# A designed minibinder on a MarR-family regulator: candidate-by-candidate notes on the interface

## The covered surface

The binder covers a mixed surface on its target: a nonpolar patch built from tyrosine, proline, isoleucine and valine, bordered by acidic and amide side chains. The target is a MarR-family transcriptional regulator from Aequoribacter fuscus, one of a large family of DNA-binding proteins. The binder is a 92-residue helical minibinder. Every structure and every change in binding described here was predicted by a computational model; none was observed in an experiment.

Target sequence: MPMPRSTVNFVPSSLGFLLNDISRTFRRHFDVKMAEYGLTQAQWRALLIMATREGCTQRELSDALDVQPISIARLLDRMVKGGWVKREPCPNDRRAHRLYLTSQCDPILEVAKAASQEILGRAYQGISDAELAQLLATLERIKNNLDQTS

Starting binder sequence: DVYEELERLLREGRLDEFYRLAEAAAERLIRAAADPDRLSPGERERLRRELSRLIRAAVRAHRASGGSPELRRRYRRIVRALFRYLGLRPPD

Folding the sequences together gives this model.
């Protein structure tokens, strides 16, 4: 007897499915907030990727965003012209450049931080600091166990 | 000076007056930055500092607004001005 499709998917309470759903939900809320400011997903993700992966290349950025390289090139050209991004030559490959945000981006990073804090505040409602700390510590141990052995 | 007045209005909880002044400041900054090739390096740096101060004040006011839909729209307008200044808006 074949199992119904809904029965196979019923294990949504597993840690993996829950973590994935939480992650997707955070991203959707952040997308909505950035869209209110007139940014596409590609634009705000590019900004955040460059902020967290200092010195990434344009290829690495394009790959992380899963968008056409010409679209990223246009955005980067505008940001470089305005002094918001700088390109530095890669020491091991003269045809590649590393991307860095300048301090002129600090105000927009503060806007992104405020949006994140707003979303997290809703997500953590009713959860004590102690509960949250224990949850994060437990998740970190699970991640470390997954990374250590095969 | 405008930013000292913004800080005072925020401390006093006068958010409607805050946003009125902040919106006027944002419009002035957008117009001043409409043709960046006309700006001296010193003027460009001054505009950058002013924009940074405006956004920091606006973020603080936004946290203080309690989620009022009208105050959120005013905050959004100021933030959009920043994004336009950075050139992050999609081309038409």
């Amino acid at each position: 007897m074949p199992m119904p499709r809904s029965t196979v998917n019923f294990v949504p309470s597993s840690l993996g499915f829950l973590l994935n759903d939480i992650s997707r939900t955070f991203r959707r809320h952040f997308d909505v907030k950035m869209a209110e400011y007139g940014l596409t997903q590609a634009q705000w993700r590019a900004l955040l990727i460059m902020a967290t992966r200092e010195g990434c290349t344009q290829r690495e950025l394009s790959d992380a965003l899963d968008v056409q390289p010409i679209s990223i090139a246009r955005l980067l050209d505008r940001m470089v012209k305005g002094g918001w991004v700088k390109r530095e030559p890669c020491p091991n490959d003269r045809r590649a450049h590393r991307l860095y945000l300048t301090s002129q981006c600090d105000p927009i990073l503060e806007v992104a931080k405020a949006a994140s804090q707003e979303i997290l505040g809703r997500a953590y409602q009713g959860i004590s600091d102690a509960e949250l700390a224990q949850l994060l510590a437990t998740l970190e141990r699970i991640k470390n166990n997954l990374d250590q052995t095969s | 000076d405008v930013y000292e007045e913004l800080e005072r209005l925020l401390r006093e909880g006068r958010l409607d007056e805050f946003y009125r002044l902040a919106e006027a400041a944002a419009e002035r900054l957008i117009r001043a930055a409409a043709d960046p090739d006309r700006l001296s390096p010193g003027e460009r740096e001054r505009l950058r500092r002013e924009l940074s101060r405006l956004i920091r004040a606006a973020v603080r006011a936004h946290r203080a607004s309690g989620g009022s839909p009208e105050l959120r729209r005013r905050y959004r307008r100021i933030v959009r001005a920043l994004f336009r200044y950075l050139g992050l808006r999609p081309p038409d």

In the starting model, two binder helices carried most of the interface. On helix 3, Arg48 lay against target Gln104, Ile55 against target Pro107 and Val59 against target Val111. Arg56 paired with target Glu110, while His62 and Arg63 hydrogen-bonded to target Glu118 and Gln117. On helix 4, Tyr75, Arg76, Val79, Arg80 and Phe83 gathered around target Tyr37, and Arg72 formed a salt bridge with target Glu118. The tail after helix 4 added contacts through Leu88, Pro90 and Pro91.

Each candidate below was built on the incumbent, the best design so far, and compared with it.

## The polar rim and the Tyr37 face

The first candidate carried one edit, R63Y, on helix 3. It was a much poorer predicted binder, and the incumbent was kept. Arg63 had hydrogen-bonded to target Gln117, in a neighborhood that also holds the acidic Glu118. The model could not place Tyr63 reliably. Tyrosine can still hydrogen-bond, but it lacks arginine's positive charge, which probably suited this partly acidic edge.

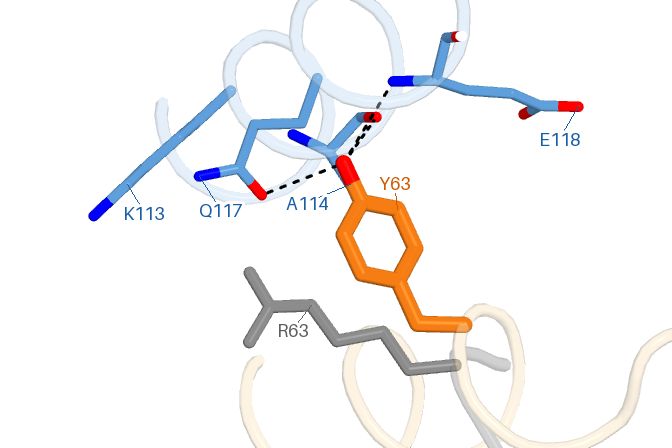
Close-up of R63Y with target Lys113, Ala114, Gln117 and Glu118; the old side chain is gray, the new one orange and the target's residues blue. These views use one predicted model apiece and draw its polar contacts as dashes; the text goes by what most predictions agree on, which may be fewer bonds.

The next candidate paired R76G on helix 4 with L86F in the loop after it. Predicted binding was essentially unchanged, and the incumbent stayed. Arg76 had rested on target Glu36 and Tyr37 and formed a salt bridge with Glu36; Gly76 has no side chain to do either. Phe86 found no lasting contact, and binder Arg80 lost its hydrogen bond to the backbone of Glu36. The contacts do not explain why these losses cost so little.

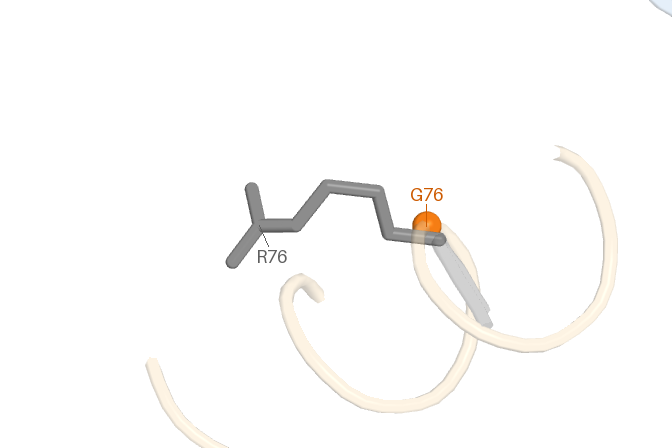
Close-up of R76G, with the old binder laid onto the new pose; no target residue is close enough to be drawn.

Y75R on helix 4 was then combined with L86H in the loop. The calculation strongly disfavored the pair, so the incumbent was retained. Tyr75 had sat against target Tyr37, and Leu86 had grazed target Trp84. Neither replacement was positioned with confidence. Both edits put a more polar group where a largely nonpolar one had been, which may have hurt, but their effects cannot be separated.

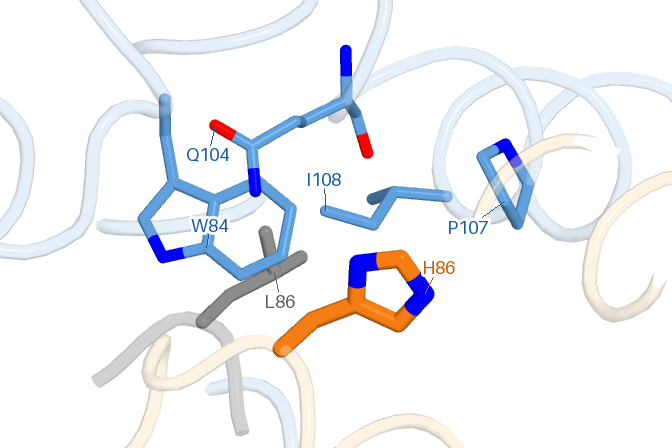
Close-up of L86H with target Trp84, Gln104, Pro107 and Ile108.

Another candidate joined R56M on helix 3 to Y85Q on helix 4. It was predicted to weaken binding, and the incumbent was not replaced. Arg56 had lain along target Glu110 and formed a salt bridge with it, which methionine cannot do. Tyr85 had made no lasting contact with the target. Since neither new side chain was reliably placed, the contacts do not show which edit mattered.

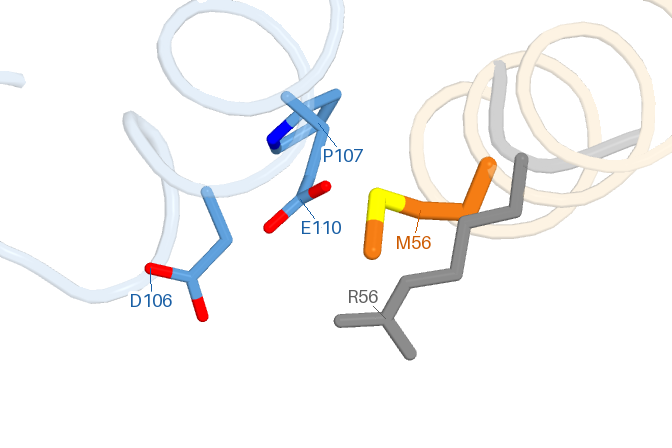
Close-up of R56M with target Asp106, Pro107 and Glu110.

## The Phe83 contact and the helix ends

F83N, a single edit near the end of helix 4, was a far poorer predicted binder than the incumbent, which remained in place. Phe83 had pressed its ring against target Tyr37 and Ile108, and the model gave no trustworthy position for Asn83. Asparagine is smaller and polar, so it likely could not replace the nonpolar surface that phenylalanine offered there.

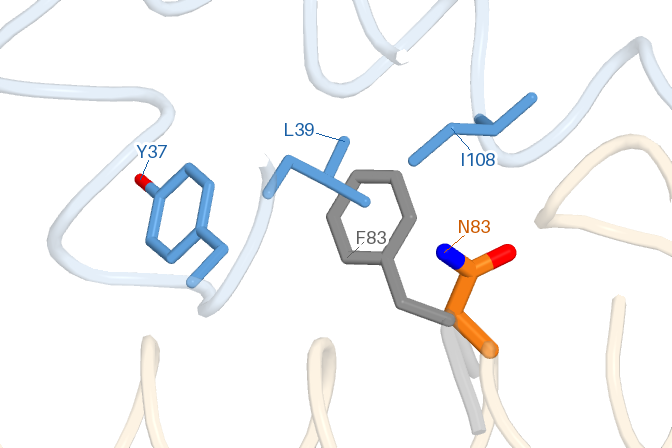
Close-up of F83N, with the variant laid onto the earlier design's pose, showing target Tyr37, Leu39 and Ile108.

The same position was edited again as F83K, this time with Y85V on the same helix. The calculation disfavored this pair heavily too, and the incumbent was unchanged. Lys83 is long enough to reach the target, but it would bring a charge to the place where Phe83 met Tyr37 and Ile108. Tyr85 had no lasting target contact, so the change at 83 is the likelier source of the loss, especially as F83N alone was also predicted to be harmful. The new side chains themselves were not modelled with confidence.

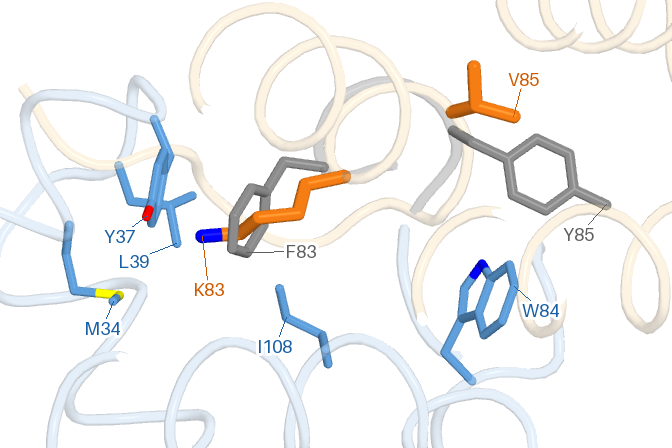
Close-up of F83K and Y85V, with the variant laid onto the earlier design's pose, showing target Met34, Tyr37, Leu39, Trp84 and Ile108.

R48F, at the start of helix 3's contact surface, was tested together with L82Q on helix 4. Predicted binding weakened greatly, and the incumbent stood. Arg48 had lain against target Gln104, a polar partner that phenylalanine matches less well. Leu82 had made no lasting target contact, so any harm from glutamine there would have to be indirect. The model was unsure of both new side chains, and the cause remains open.

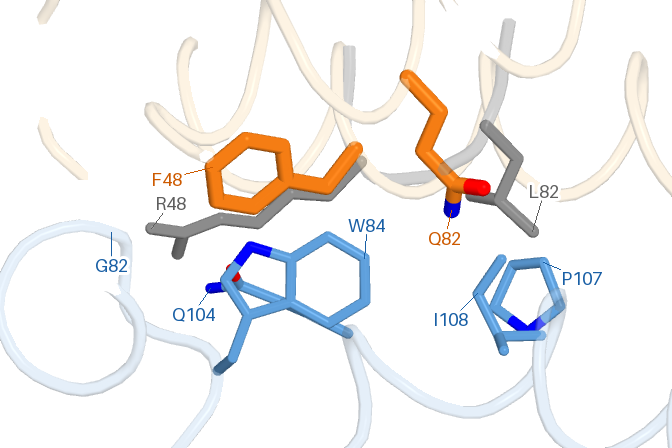
Close-up of L82Q and R48F with target Gly82, Trp84, Gln104, Pro107 and Ile108.

## Position 56 and the tail

The next candidate brought R56I on helix 3 together with G87M in the loop after helix 4. It was a better predicted binder and became the new incumbent, carrying Ile56 and Met87 forward. Ile56 gave up the salt bridge to target Glu110 but settled against Asp106, Pro107 and Glu110, while Met87 only brushed Trp84. The whole pose shifted: binder Arg60 and Arg63 now formed salt bridges with Glu110, and Ser52 met Pro107. Arg72 lost its salt bridge to Glu118. The nonpolar side chain probably suited Pro107, with the nearby arginines taking over the pairing with Glu110, though the share due to Met87 is unknown.

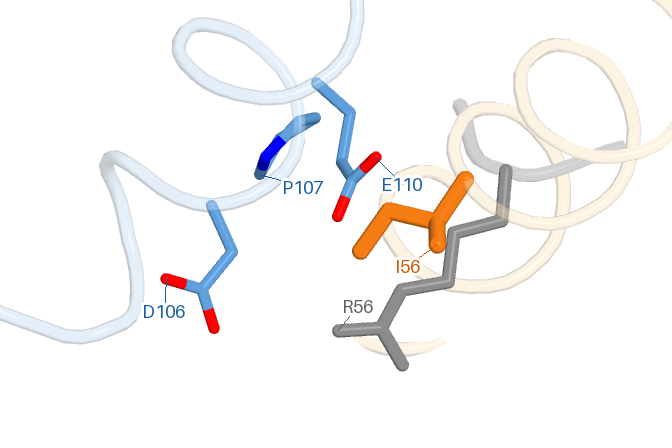
Close-up of R56I with target Asp106, Pro107 and Glu110.

Y75F, made alone on helix 4, removed only a hydroxyl group. It was predicted to weaken binding, and the incumbent was kept. Tyr75 had lightly touched target Tyr37, Val111 and Ala114; Phe75 touched only Tyr37. Arg80 regained its hydrogen bond to the backbone of Glu36, but Arg60 lost its salt bridge to Glu110 and Phe83 its contact with Pro107. The thinner contact around the edited helix is a plausible reason for the loss.

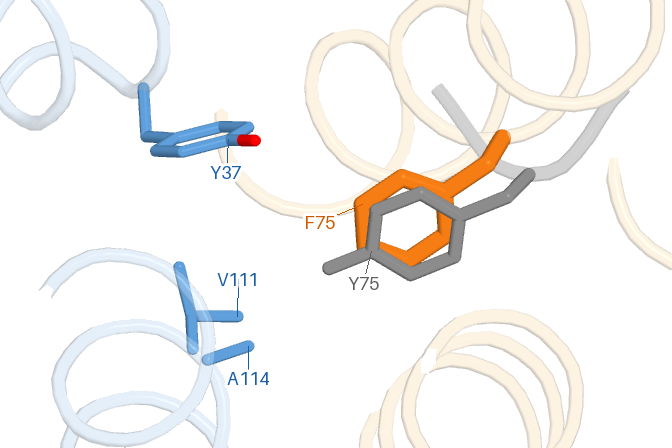
Close-up of Y75F with target Tyr37, Val111 and Ala114.

I56V on helix 3 was then paired with D92Y at the very end of the chain. This was a poorer predicted binder, so the incumbent held. Val56 kept the same three target neighbors as Ile56: Asp106, Pro107 and Glu110. Tyr92 even gained contacts with target Gln43, Arg78 and Met79, where Asp92 had made none. Valine is slightly smaller and may fill the space less well, but the contacts alone do not explain the result.

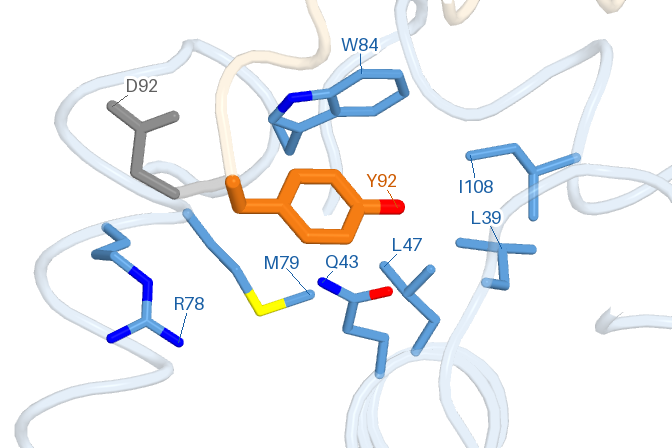
Close-up of D92Y with target Leu39, Gln43, Leu47, Arg78, Met79, Trp84 and Ile108.

Position 56 was also enlarged, with I56F accompanied by P90Q in the tail. The calculation found no real difference, and the incumbent was retained. Phe56 touched the same three target residues as Ile56, while the faint contact at position 90 moved from Gln43 to Arg78. Around them, contacts were traded: His62 came to rest on target Glu118, but Arg60 lost its salt bridge to Glu110. The extra bulk brought no predicted advantage in this pairing.

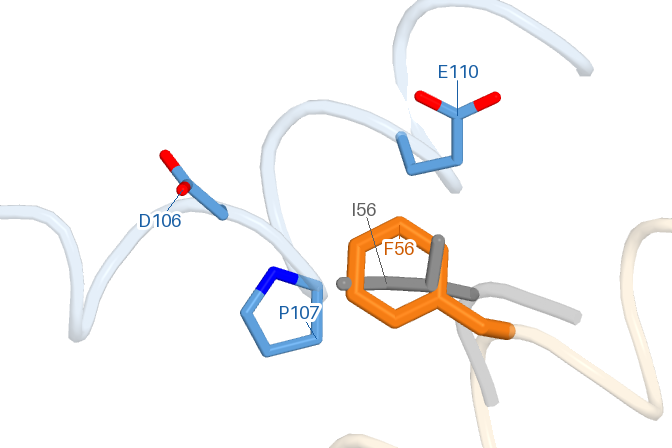
Close-up of I56F with target Asp106, Pro107 and Glu110.

The following candidate combined H62D on helix 3 with L88F in the tail. It was disfavored by the calculation, and the incumbent stayed. His62 had hydrogen-bonded to target Glu118; Asp62 made no lasting contact, and two negative charges near each other would be expected to repel. Leu88 had rested on target Trp84 and Ile108, whereas Phe88 merely grazed Gly38. Arg72 recovered its salt bridge to Glu118, but Arg60 lost its own to Glu110. The two edits cannot be judged separately.

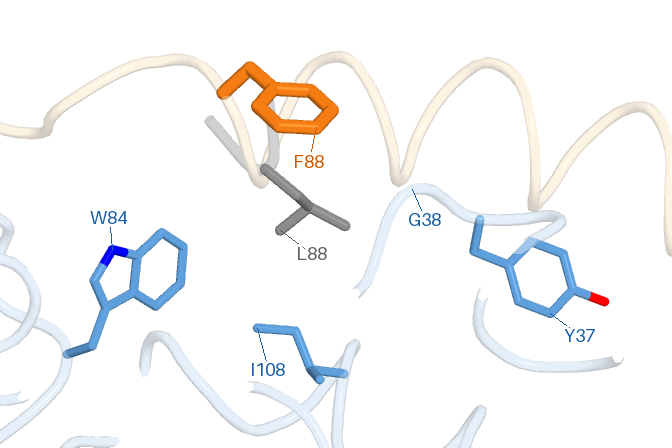
Close-up of L88F with target Tyr37, Gly38, Trp84 and Ile108.

## Helix 4 over Glu36 and Tyr37

R76I, a single edit on helix 4, was predicted to strengthen binding and was carried forward in a new incumbent. In the shifted pose, Arg76 had stood near target Lys33, which carries the same charge. Ile76 instead lay against target Glu36 and Tyr37. Nearby, Arg72 gained a salt bridge with Glu36, although Ile56 lost contact with Asp106 and Glu110, and Arg60 lost its salt bridge to Glu110. Relief from the unfavorable charge, plus nonpolar contact with Tyr37, probably accounts for the gain.

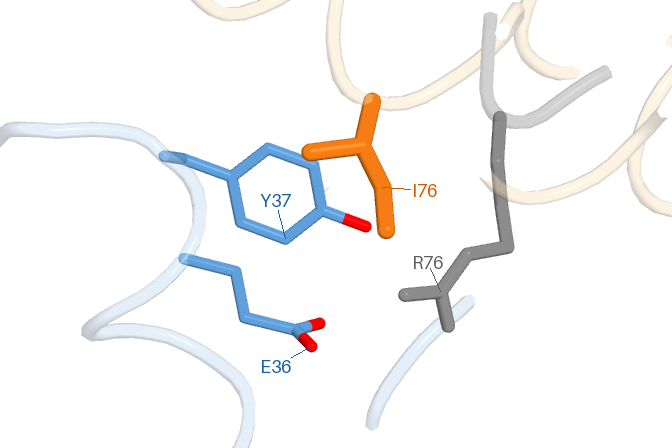
Close-up of R76I with target Glu36 and Tyr37.

In the loop after helix 4, M87I was tried alone. Predicted binding stayed level, and the incumbent was not replaced. Met87 had rested on target Leu39 and Trp84; Ile87 kept Leu39 and exchanged Trp84 for Ile108. One nonpolar side chain took the place of another with a similar amount of contact, which fits the flat result.

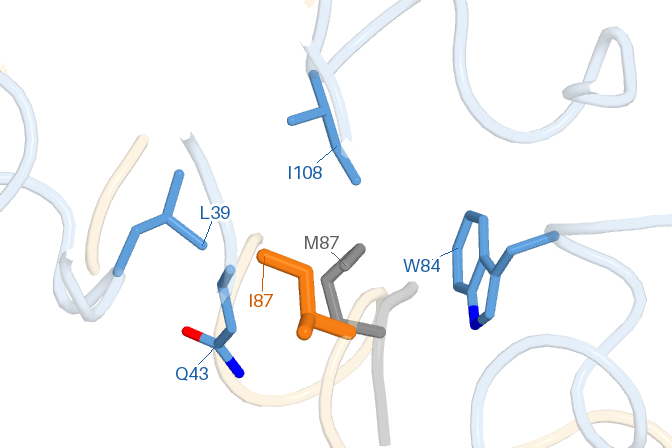
Close-up of M87I with target Leu39, Gln43, Trp84 and Ile108.

Y75M on helix 4 was next joined to M87S in the loop. The pair was a better predicted binder, and Met75 and Ser87 passed into the new incumbent. Met75 kept the contact with target Tyr37, as a flexible nonpolar side chain well can. Ser87 gave up Leu39 and Trp84 and only skimmed Gln104. Elsewhere, Ile56 regained Asp106 and Glu110, and Arg60 again lay along Glu110, while Arg48 lost a hydrogen bond to Gln104. Which edit brought the gain cannot be told.

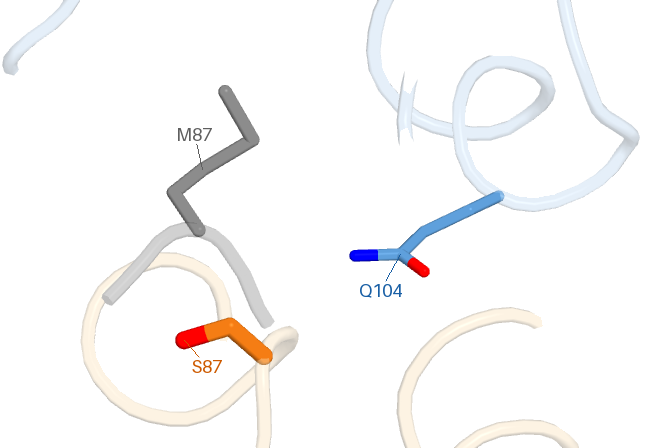
Close-up of M87S, with the old binder laid onto the new pose, showing target Gln104.

I76F returned to position 76 with a larger nonpolar group. It was a far poorer predicted binder, and the incumbent remained. Phe76 still met target Glu36 and Tyr37, so the direct contacts do not explain the drop. Neighboring Arg72, however, lost its salt bridges to both Glu36 and Glu118. The bulkier ring may have disturbed that arginine.

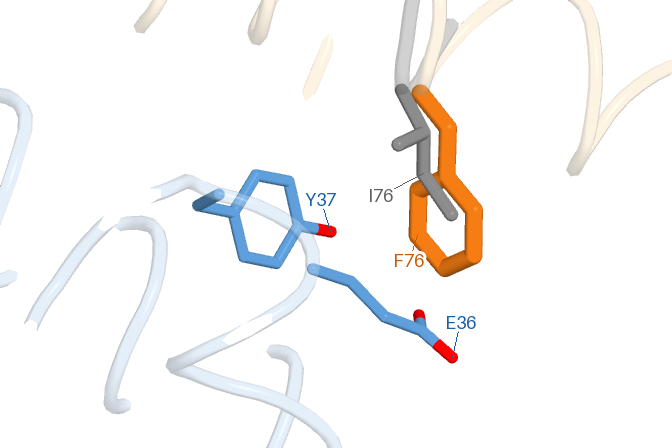
Close-up of I76F with target Glu36 and Tyr37.

## Helix 3 along Glu110 and Gln117

V59I and R63K were made together on helix 3. The calculation strongly disfavored them, and the incumbent was kept. Arg63 had formed a salt bridge with target Glu110, hydrogen-bonded to Gln117 and lain against Lys113 and Ala114; Lys63 only skimmed Gln117. Ile59 kept Val111 but lost Glu110, and Arg60 lost its contacts with Glu110 as well. Lysine keeps the charge but has fewer hydrogen-bonding groups than arginine, which may explain part of the loss. The share due to Ile59 is unresolved.

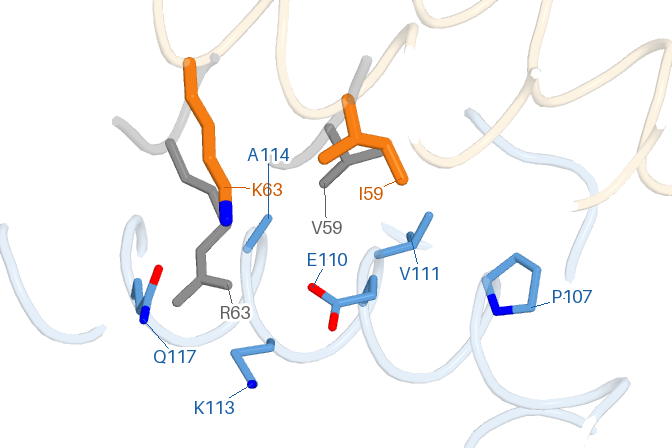
Close-up of R63K and V59I with target Pro107, Glu110, Val111, Lys113, Ala114 and Gln117.

## The best design and what this surface wants

The best design was therefore the incumbent carrying R56I, Y75M, R76I and G87S relative to the start. It was a far better predicted binder than the starting design, and its interface was modelled with confidence.

Final binder sequence: DVYEELERLLREGRLDEFYRLAEAAAERLIRAAADPDRLSPGERERLRRELSRLIIAAVRAHRASGGSPELRRRMIRIVRALFRYLSLRPPD

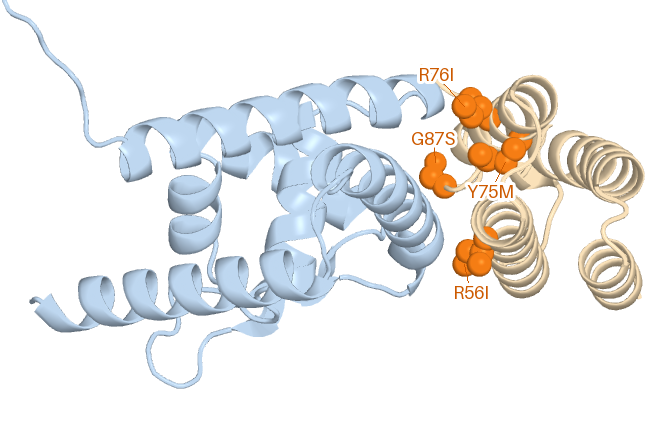
The whole final complex, with the target in pale blue, the binder in pale orange and the side chains that differ from the start as orange spheres.

The predictions favor a binder that joins a nonpolar center to an arginine-rich edge. At the center, position 83 called for a large aromatic side chain: Phe83 reached target Tyr37, Leu39, Pro107, Ile108 and Val111 in the final model, and both polar replacements were predicted to be very harmful. Position 76 favored isoleucine over target Glu36 and Tyr37; arginine was less favorable and phenylalanine much worse. Position 75 appeared to suit methionine against Tyr37, though that edit was tested only alongside one at 87. Position 56 favored isoleucine beside Pro107, with phenylalanine about equal and valine poorer, each judged only in a pair.

Along the edge, the predictions favor arginine at 63, where it served Glu110 and Gln117 together; tyrosine was much worse, as was lysine when paired with V59I. Arg60 and Arg72 were never edited, but their salt bridges to Glu110, and to Glu36 and Glu118, are worth preserving. Position 87 looked tolerant, since methionine and isoleucine scored alike and serine was accepted within a favorable pair.

The predictions advise against polar or charged groups at 83, excess bulk at 76 and the loss of arginine at 63. An acidic residue at 62, facing Glu118, also looks unwise, though it was tried only together with a tail edit. Finally, new contacts are not enough by themselves: Tyr92 gained several in a candidate that was still predicted to bind less well.